Side-chain changes in a nanobody modelled against a Pseudomonadota nucleotidyl transferase domain protein

The target was a polymerase nucleotidyl transferase domain-containing protein from Pseudomonadota, and the sequence used may represent a single domain of it. The site was a mostly helical surface bordered by loops and a strand.

Target sequence: MYKGWPMIDLREKDRKAICALAASIFPKGAEIWAYGSRVKGTNHDTSDLDLVVRFPEQQSRAEGFSQLADFIEALRDSNIPIIVQVMAWHGIPEHFKTNIQSCYQVLWPVGSDDHG

Starting nanobody (VHH) sequence: EVQLLESGGGLVQPGGSLRLSCAASGFTVRDYLMSWVRQAPGKGPEWVSGIEPGSGSTYYARSVKGRFTISRDNSKNTLYLQMNSLRAEDTAVYYCARESDDDRSYSITYLLKYRGQGTLVTVSS

Predicted starting complex, target first:
Amino acid sequence: MYKGWPMIDLREKDRKAICALAASIFPKGAEIWAYGSRVKGTNHDTSDLDLVVRFPEQQSRAEGFSQLADFIEALRDSNIPIIVQVMAWHGIPEHFKTNIQSCYQVLWPVGSDDHG
Amino acid sequence: EVQLLESGGGLVQPGGSLRLSCAASGFTVRDYLMSWVRQAPGKGPEWVSGIEPGSGSTYYARSVKGRFTISRDNSKNTLYLQMNSLRAEDTAVYYCARESDDDRSYSITYLLKYRGQGTLVTVSS
Repeated sequence: MYKGWPMIDLREKDRKAICALAASIFPKGAEIWAYGSRVKGTNHDTSDLDLVVRFPEQQSRAEGFSQLADFIEALRDSNIPIIVQVMAWHGIPEHFKTNIQSCYQVLWPVGSDDHG
Repeated sequence: EVQLLESGGGLVQPGGSLRLSCAASGFTVRDYLMSWVRQAPGKGPEWVSGIEPGSGSTYYARSVKGRFTISRDNSKNTLYLQMNSLRAEDTAVYYCARESDDDRSYSITYLLKYRGQGTLVTVSS
């Protein structure tokens, strides 16, 4: 089942909204990864969406905190009907990073990000 | 020994102003990323504002931008948060936080490792 299903179980409307917010807030070189049940295919319609933000190496720490705060506030102010949990990659334990790396999808940037 | 002591909180009406202070000792404020973090009753911590080491570039959460101003006085080794146009949703305990020496992350939990006891700001009833 999940073998041929690399996508995130998420309404297209919500995906578009999240990606638009990310594009307006985060710098070039940042990525948002989705992980957890909505990527594994074990979710329900009300399951949280689990996101982790990866900043580029040269990102100012204070600016990164500002961007995360803005993103979280914008998600809470949106019409997205599920809880979106957001973490930064650089602030999580190593075992958690390993678990995420075993099963994730790049939510943003969208699509043909690998052409280079 | 690293110590941070917040003060200046209190009860204020909506639209009012407060200035929070954070006296630091055991380190030089200018040399570290310094932040204000707030925690409303029953909610998780929120990053409010930060000031870069050295340069003093300042950053704000969108919800406070234009209303709050972070600053520091290096001669007094003190960090400030000027809060104007206060709203009910600004009610929280405000913490002054210094980055950890071993924390290059964006984790609010790690920011709170070096913090004071907090100062309570209550806006309205």

The helical part of the site ran from target R61 to A74, with F55, Q59, S60, H90 and G91 in nearby loops and A88 on a strand. Residues were numbered sequentially along each chain, without an antibody numbering scheme. All structures were models, and every statement about binding was a prediction drawn from them, not a measurement. Each variant was made from the current lead, initially the starting nanobody, and compared with it.

The first variant carried T109E in CDR3, where the threonine had no steady contact with the target. The change was predicted to be harmless but brought no gain, and it was not kept. The glutamate also found no lasting partner, which suggested that the added negative charge lay too far from the target to matter.

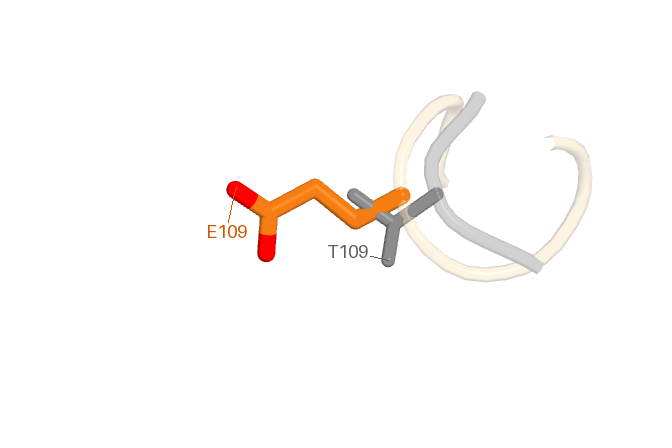
Close-up of T109E, with the old side chain in gray and the new one in orange; target residues, blue in these views, are too distant to be drawn here. The close-ups each come from a single predicted structure, whose polar contacts are dashed; the description keeps to bonds found in a majority of the models.

Y106D changed a CDR3 tyrosine that lay against target F55, R61, G64, F65, L68, A88 and H90. Computed binding went down sharply, and the tyrosine was retained. The variant could not be placed on the target with confidence. Aspartate probably failed both because it was too small to cover this largely hydrophobic patch and because burying a charge among nonpolar side chains is costly.

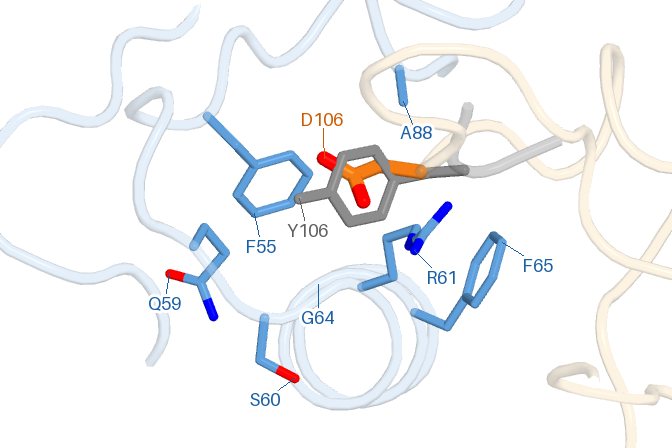
Y106D is shown with target F55, Q59, S60, R61, G64, F65 and A88.

R104K, also in CDR3, replaced an arginine that only grazed target R61. The change was expected to enhance affinity, and this variant became the current lead. The lysine brushed target R61 and H90, contacts too light to explain the gain. One possibility was that its smaller charged group was easier to accommodate near the positive target R61.

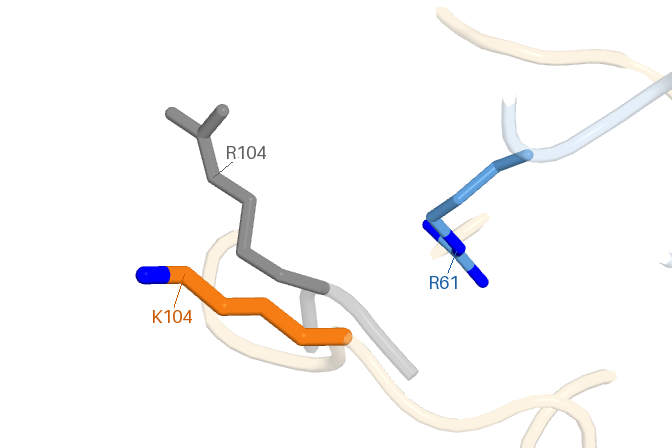
R104K is shown beside target R61.

The next variant combined E52D, S55E and T58P in CDR2. Binder E52 had formed hydrogen bonds to target S60 and the backbone of A62 while resting against A62, whereas binder S55 and T58 had no steady target contacts. The modelled interaction got stronger, and all three changes were carried forward. Binder D52 made the same contacts as the glutamate, and E55 and P58 stayed clear of the target. The shorter acid may have held those hydrogen bonds with less loss of flexibility, and proline may have stiffened the local backbone, but this variant alone could not assign the credit.

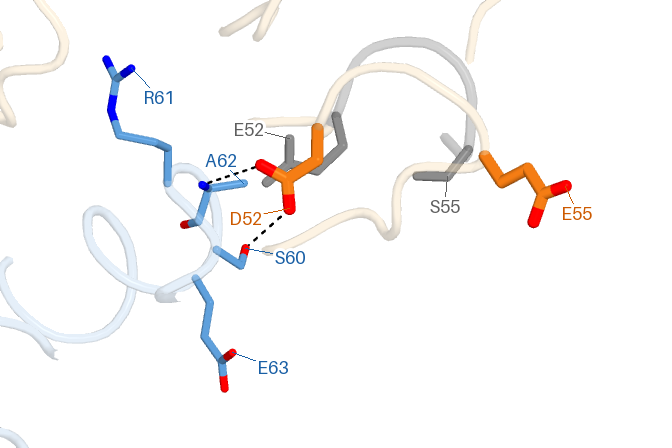
E52D and S55E are shown with target S60, R61, A62 and E63.

Y59K replaced a CDR2 tyrosine that touched target A62, E63 and S66 and formed a hydrogen bond to E63. Computed binding stayed about level, and the current lead kept its tyrosine. The lysine still lay against target A62 and E63, but without the hydrogen bond or the S66 contact. General attraction to the acidic E63 might have offset those losses, although no salt bridge appeared.

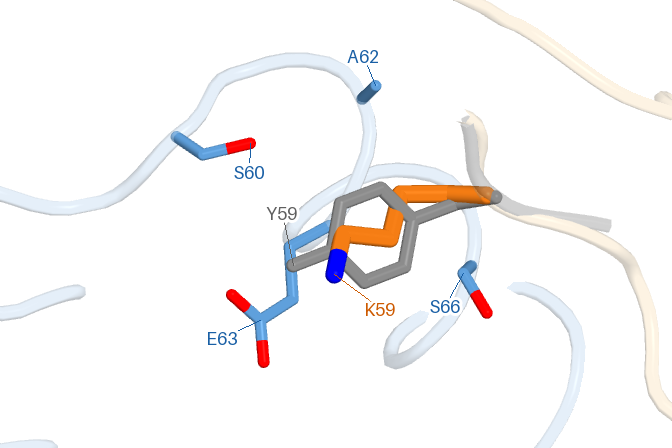
Y59K is shown with target S60, A62, E63 and S66.

Y106M put methionine in place of the CDR3 tyrosine that reached from target F55 across the helix to A88 and H90. The change was predicted to destabilize the complex severely and was discarded. Methionine kept contact with target F55, R61, G64 and F65 but not with L68, A88 or H90, and the backbone hydrogen bond between binder S105 and target R61 was lost. Together with Y106D, this suggested that hydrophobic character alone was not enough, and that the patch favored the breadth and rigidity of an aromatic ring.

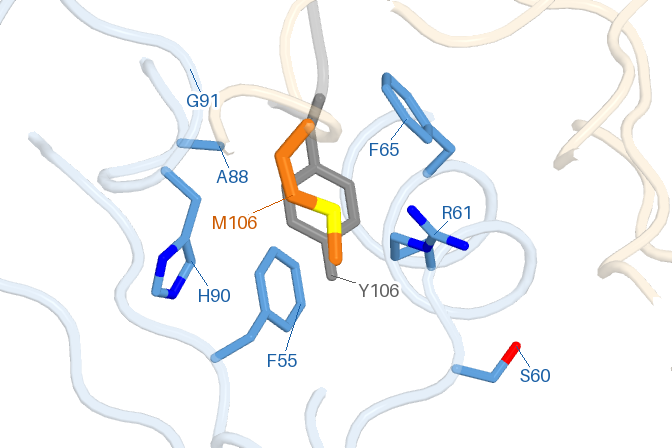
Y106M is shown with target F55, S60, R61, F65, A88, H90 and G91.

In L111F, phenylalanine replaced a CDR3 leucine that rested against target F65. The modelled interaction got much weaker, so the leucine stayed. No reliable bound arrangement emerged from which to read new contacts. Although two phenylalanines can stack favorably, target F65 was already surrounded by binder L33, W47 and Y106, and there may have been no room for a larger, stiffer side chain.

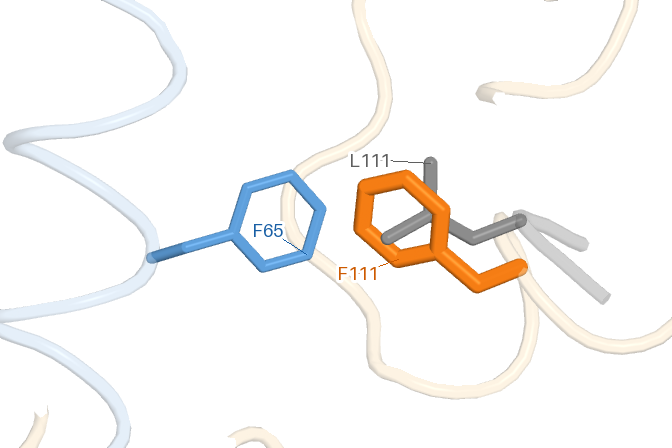
L111F is shown next to target F65.

D52M exchanged the CDR2 aspartate that hydrogen-bonded to target S60 and the backbone of A62. It was expected to reduce affinity greatly and was not adopted. The position of this variant on the target was uncertain. Target S60 and A62 lay at the start of a helix, where exposed backbone amides commonly favor an acidic partner, and methionine presumably could not replace the carboxylate as a hydrogen-bond acceptor.

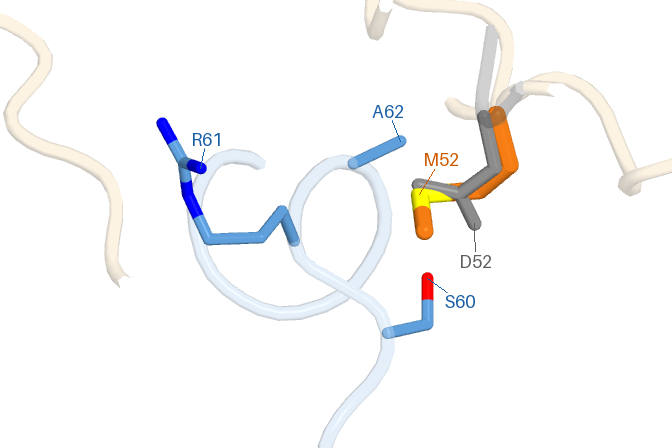
D52M, laid onto the pose of the earlier design, is shown with target S60, R61 and A62.

D102G removed a CDR3 side chain that had no persistent contact with the target. Computed binding went up, and the variant became the current lead. The glycine made no steady contact either, while framework R62 of the binder lost its close packing with target E73 and a salt bridge to target D77. The contacts therefore did not explain the improvement. Glycine may have let CDR3 adopt a more relaxed backbone conformation.

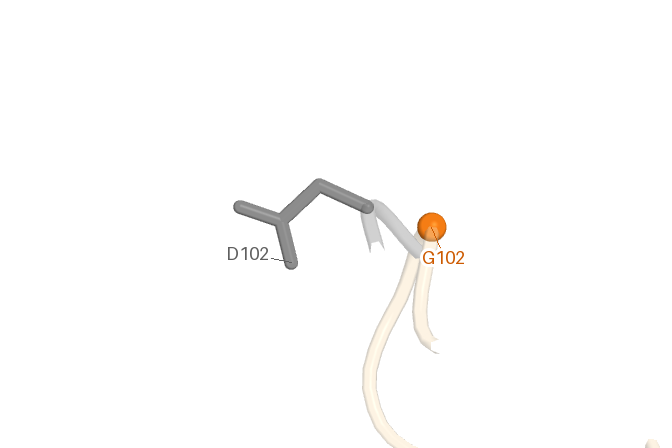
D102G is shown with no target residue near enough to be drawn.

Another variant joined D52T in CDR2 with D103E and K104Q in CDR3. Binder D52 had bonded to target S60 and A62, binder D103 had made a backbone hydrogen bond to target R61, and binder K104 had lightly touched target R61 and H90. The combination was predicted to be very harmful, and none of it was kept. No dependable model of the complex was obtained. Loss of the carboxylate at position 52 was a plausible cause in view of D52M, but the CDR3 changes could also have contributed.

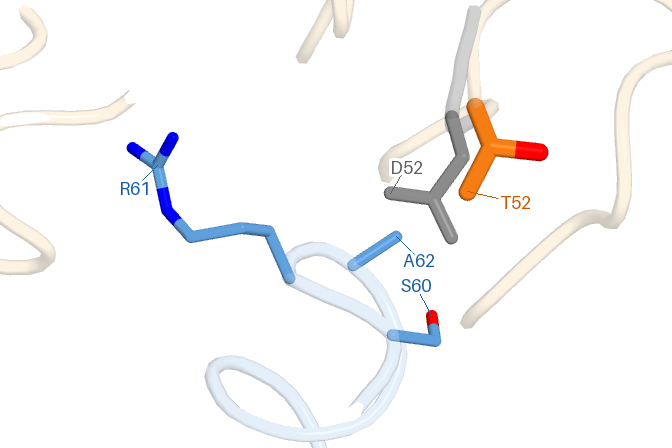
D52T, overlaid on the pose of the earlier design, is shown with target S60, R61 and A62.

S105K, Y106R and S107F altered consecutive CDR3 residues. Binder S105 had made a backbone hydrogen bond to target R61 and touched G91, binder Y106 had covered the patch around target F55, F65 and L68, and binder S107 had just reached target F65. Computed binding went down steeply, and the current lead was unchanged. New contacts could not be assigned with confidence. Placing a charged arginine on the nonpolar patch probably contributed, in line with the other replacements of Y106, although its effect could not be separated from that of the two bulkier neighbors.

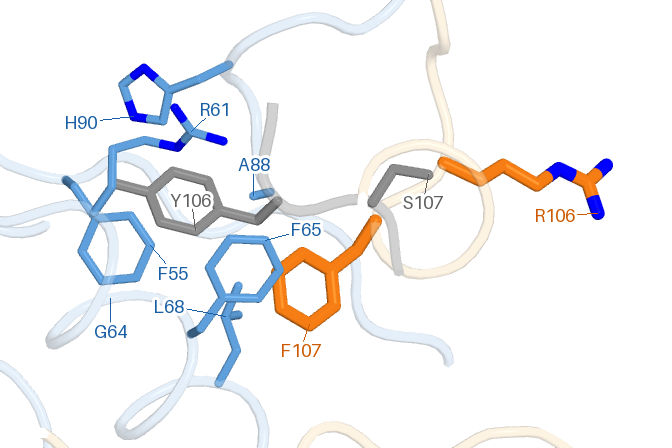
Y106R and S107F, laid onto the pose of the earlier design, are shown with target F55, R61, G64, F65, L68, A88 and H90.

L33D in CDR1 was tested together with E99Y and L111Y in CDR3. Binder L33 had lain against target R61, A62 and F65, binder E99 had formed a salt bridge with target R61, and binder L111 had touched target F65. The set was predicted to destabilize the complex greatly and was dropped. The variant had no well-defined placement on the target. It brought a charge into a nonpolar contact, removed the salt-bridge partner of target R61 and put a ring where phenylalanine had already fared poorly. Any of these might have accounted for the result.

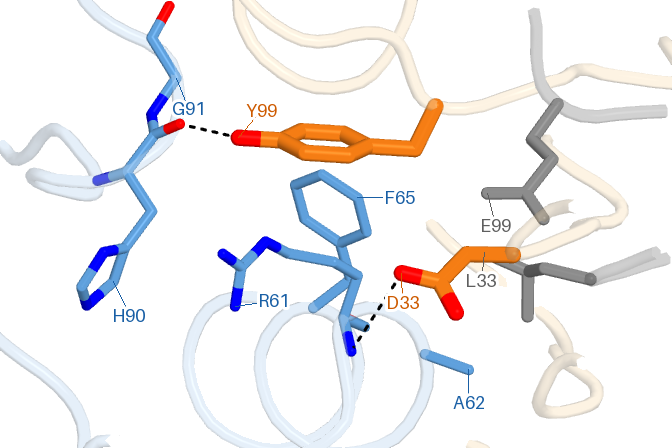
L33D and E99Y are shown with target R61, A62, F65, H90 and G91.

D52E restored the starting glutamate at the CDR2 position where aspartate bonded to target S60 and the backbone of A62. The modelled interaction got weaker, and aspartate was retained. Glutamate made the same contacts, but binder L33 no longer touched target F65. The extra methylene group may have shifted the nanobody enough to loosen that neighboring contact. Because this change was made alone, it also suggested that E52D had contributed to the gain from the earlier CDR2 combination.

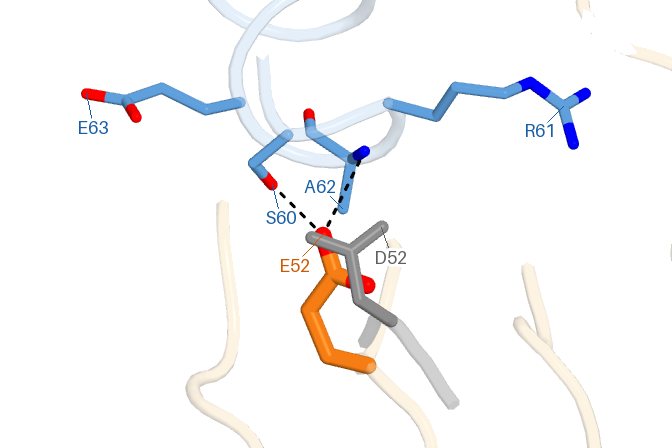
D52E is shown with target S60, R61, A62 and E63.

D52E, E55S and K104R together returned three binder positions to their starting residues. In the current lead, the aspartate bonded to target S60 and A62, the glutamate had no steady partner, and the lysine grazed target R61 and H90. These changes were expected to reduce affinity and were not carried forward. Contacts at all three positions stayed the same and so offered no explanation. The direction agreed with the single changes at positions 52 and 104, while the role of position 55 remained unresolved.

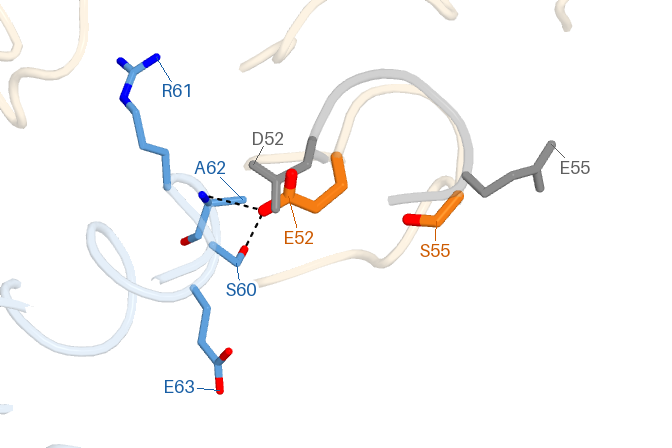
D52E and E55S are shown with target S60, R61, A62 and E63.

L33G removed the CDR1 side chain that sat against target R61, A62 and F65. The change was predicted to be highly harmful, and the leucine was kept. Glycine made no steady target contact. Binder D52 also lost its hydrogen bond and packing with target A62, and binder S105 lost contact with target G91. New packing between binder E99 and target R61 and a hydrogen bond from binder Y106 to the backbone of target Q59 did not compensate. The leucine thus appeared both to supply nonpolar surface and to help seat the target helix against the other binder loops.

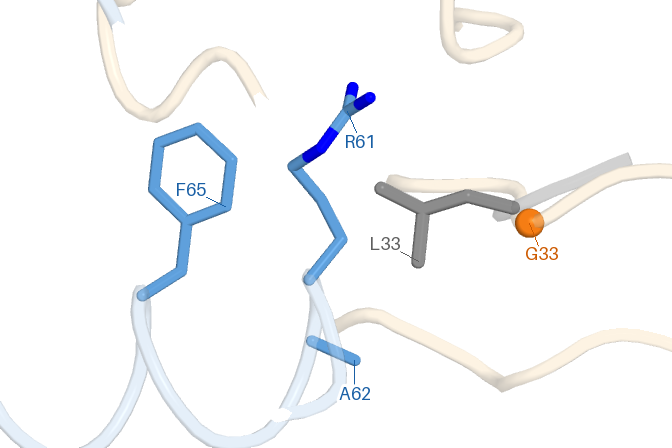
L33G is shown with target R61, A62 and F65.

The best design overall was the lead established by D102G, which also carried E52D, S55E, T58P and R104K. Its computed binding was far stronger than that of the starting nanobody, although its interface was predicted with only moderate confidence.

Final nanobody sequence: EVQLLESGGGLVQPGGSLRLSCAASGFTVRDYLMSWVRQAPGKGPEWVSGIDPGEGSPYYARSVKGRFTISRDNSKNTLYLQMNSLRAEDTAVYYCARESDGDKSYSITYLLKYRGQGTLVTVSS

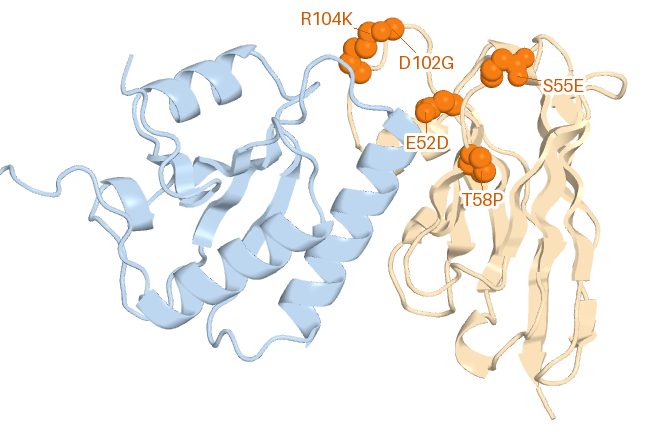
The whole final complex is shown with the target in pale blue, the binder in pale orange and the side chains that differ from the start as orange spheres.

Overall, the predictions favored a binder that enclosed target F65 with closely fitting nonpolar side chains. This meant a broad aromatic residue, here tyrosine, at binder position 106 and leucines at 33 and 111. They also favored a short acid at binder position 52 to meet target S60 and A62, with aspartate preferred to glutamate. The modelled interface further included the salt bridge from binder E99 to target R61, backbone hydrogen bonds from binder D103 and S105 to the same arginine, and contacts from binder framework residues W47, Y60 and R62 along the helix, although none of these positions was changed alone. At the margins of the binder, glycine at 102 and lysine at 104 were predicted to be helpful, while lysine at 59 and glutamate at 109 were tolerated. The predictions argued against a charged or non-aromatic residue at 106, a ring at 111, removal of the side chain at 33 and loss of the carboxylate at 52.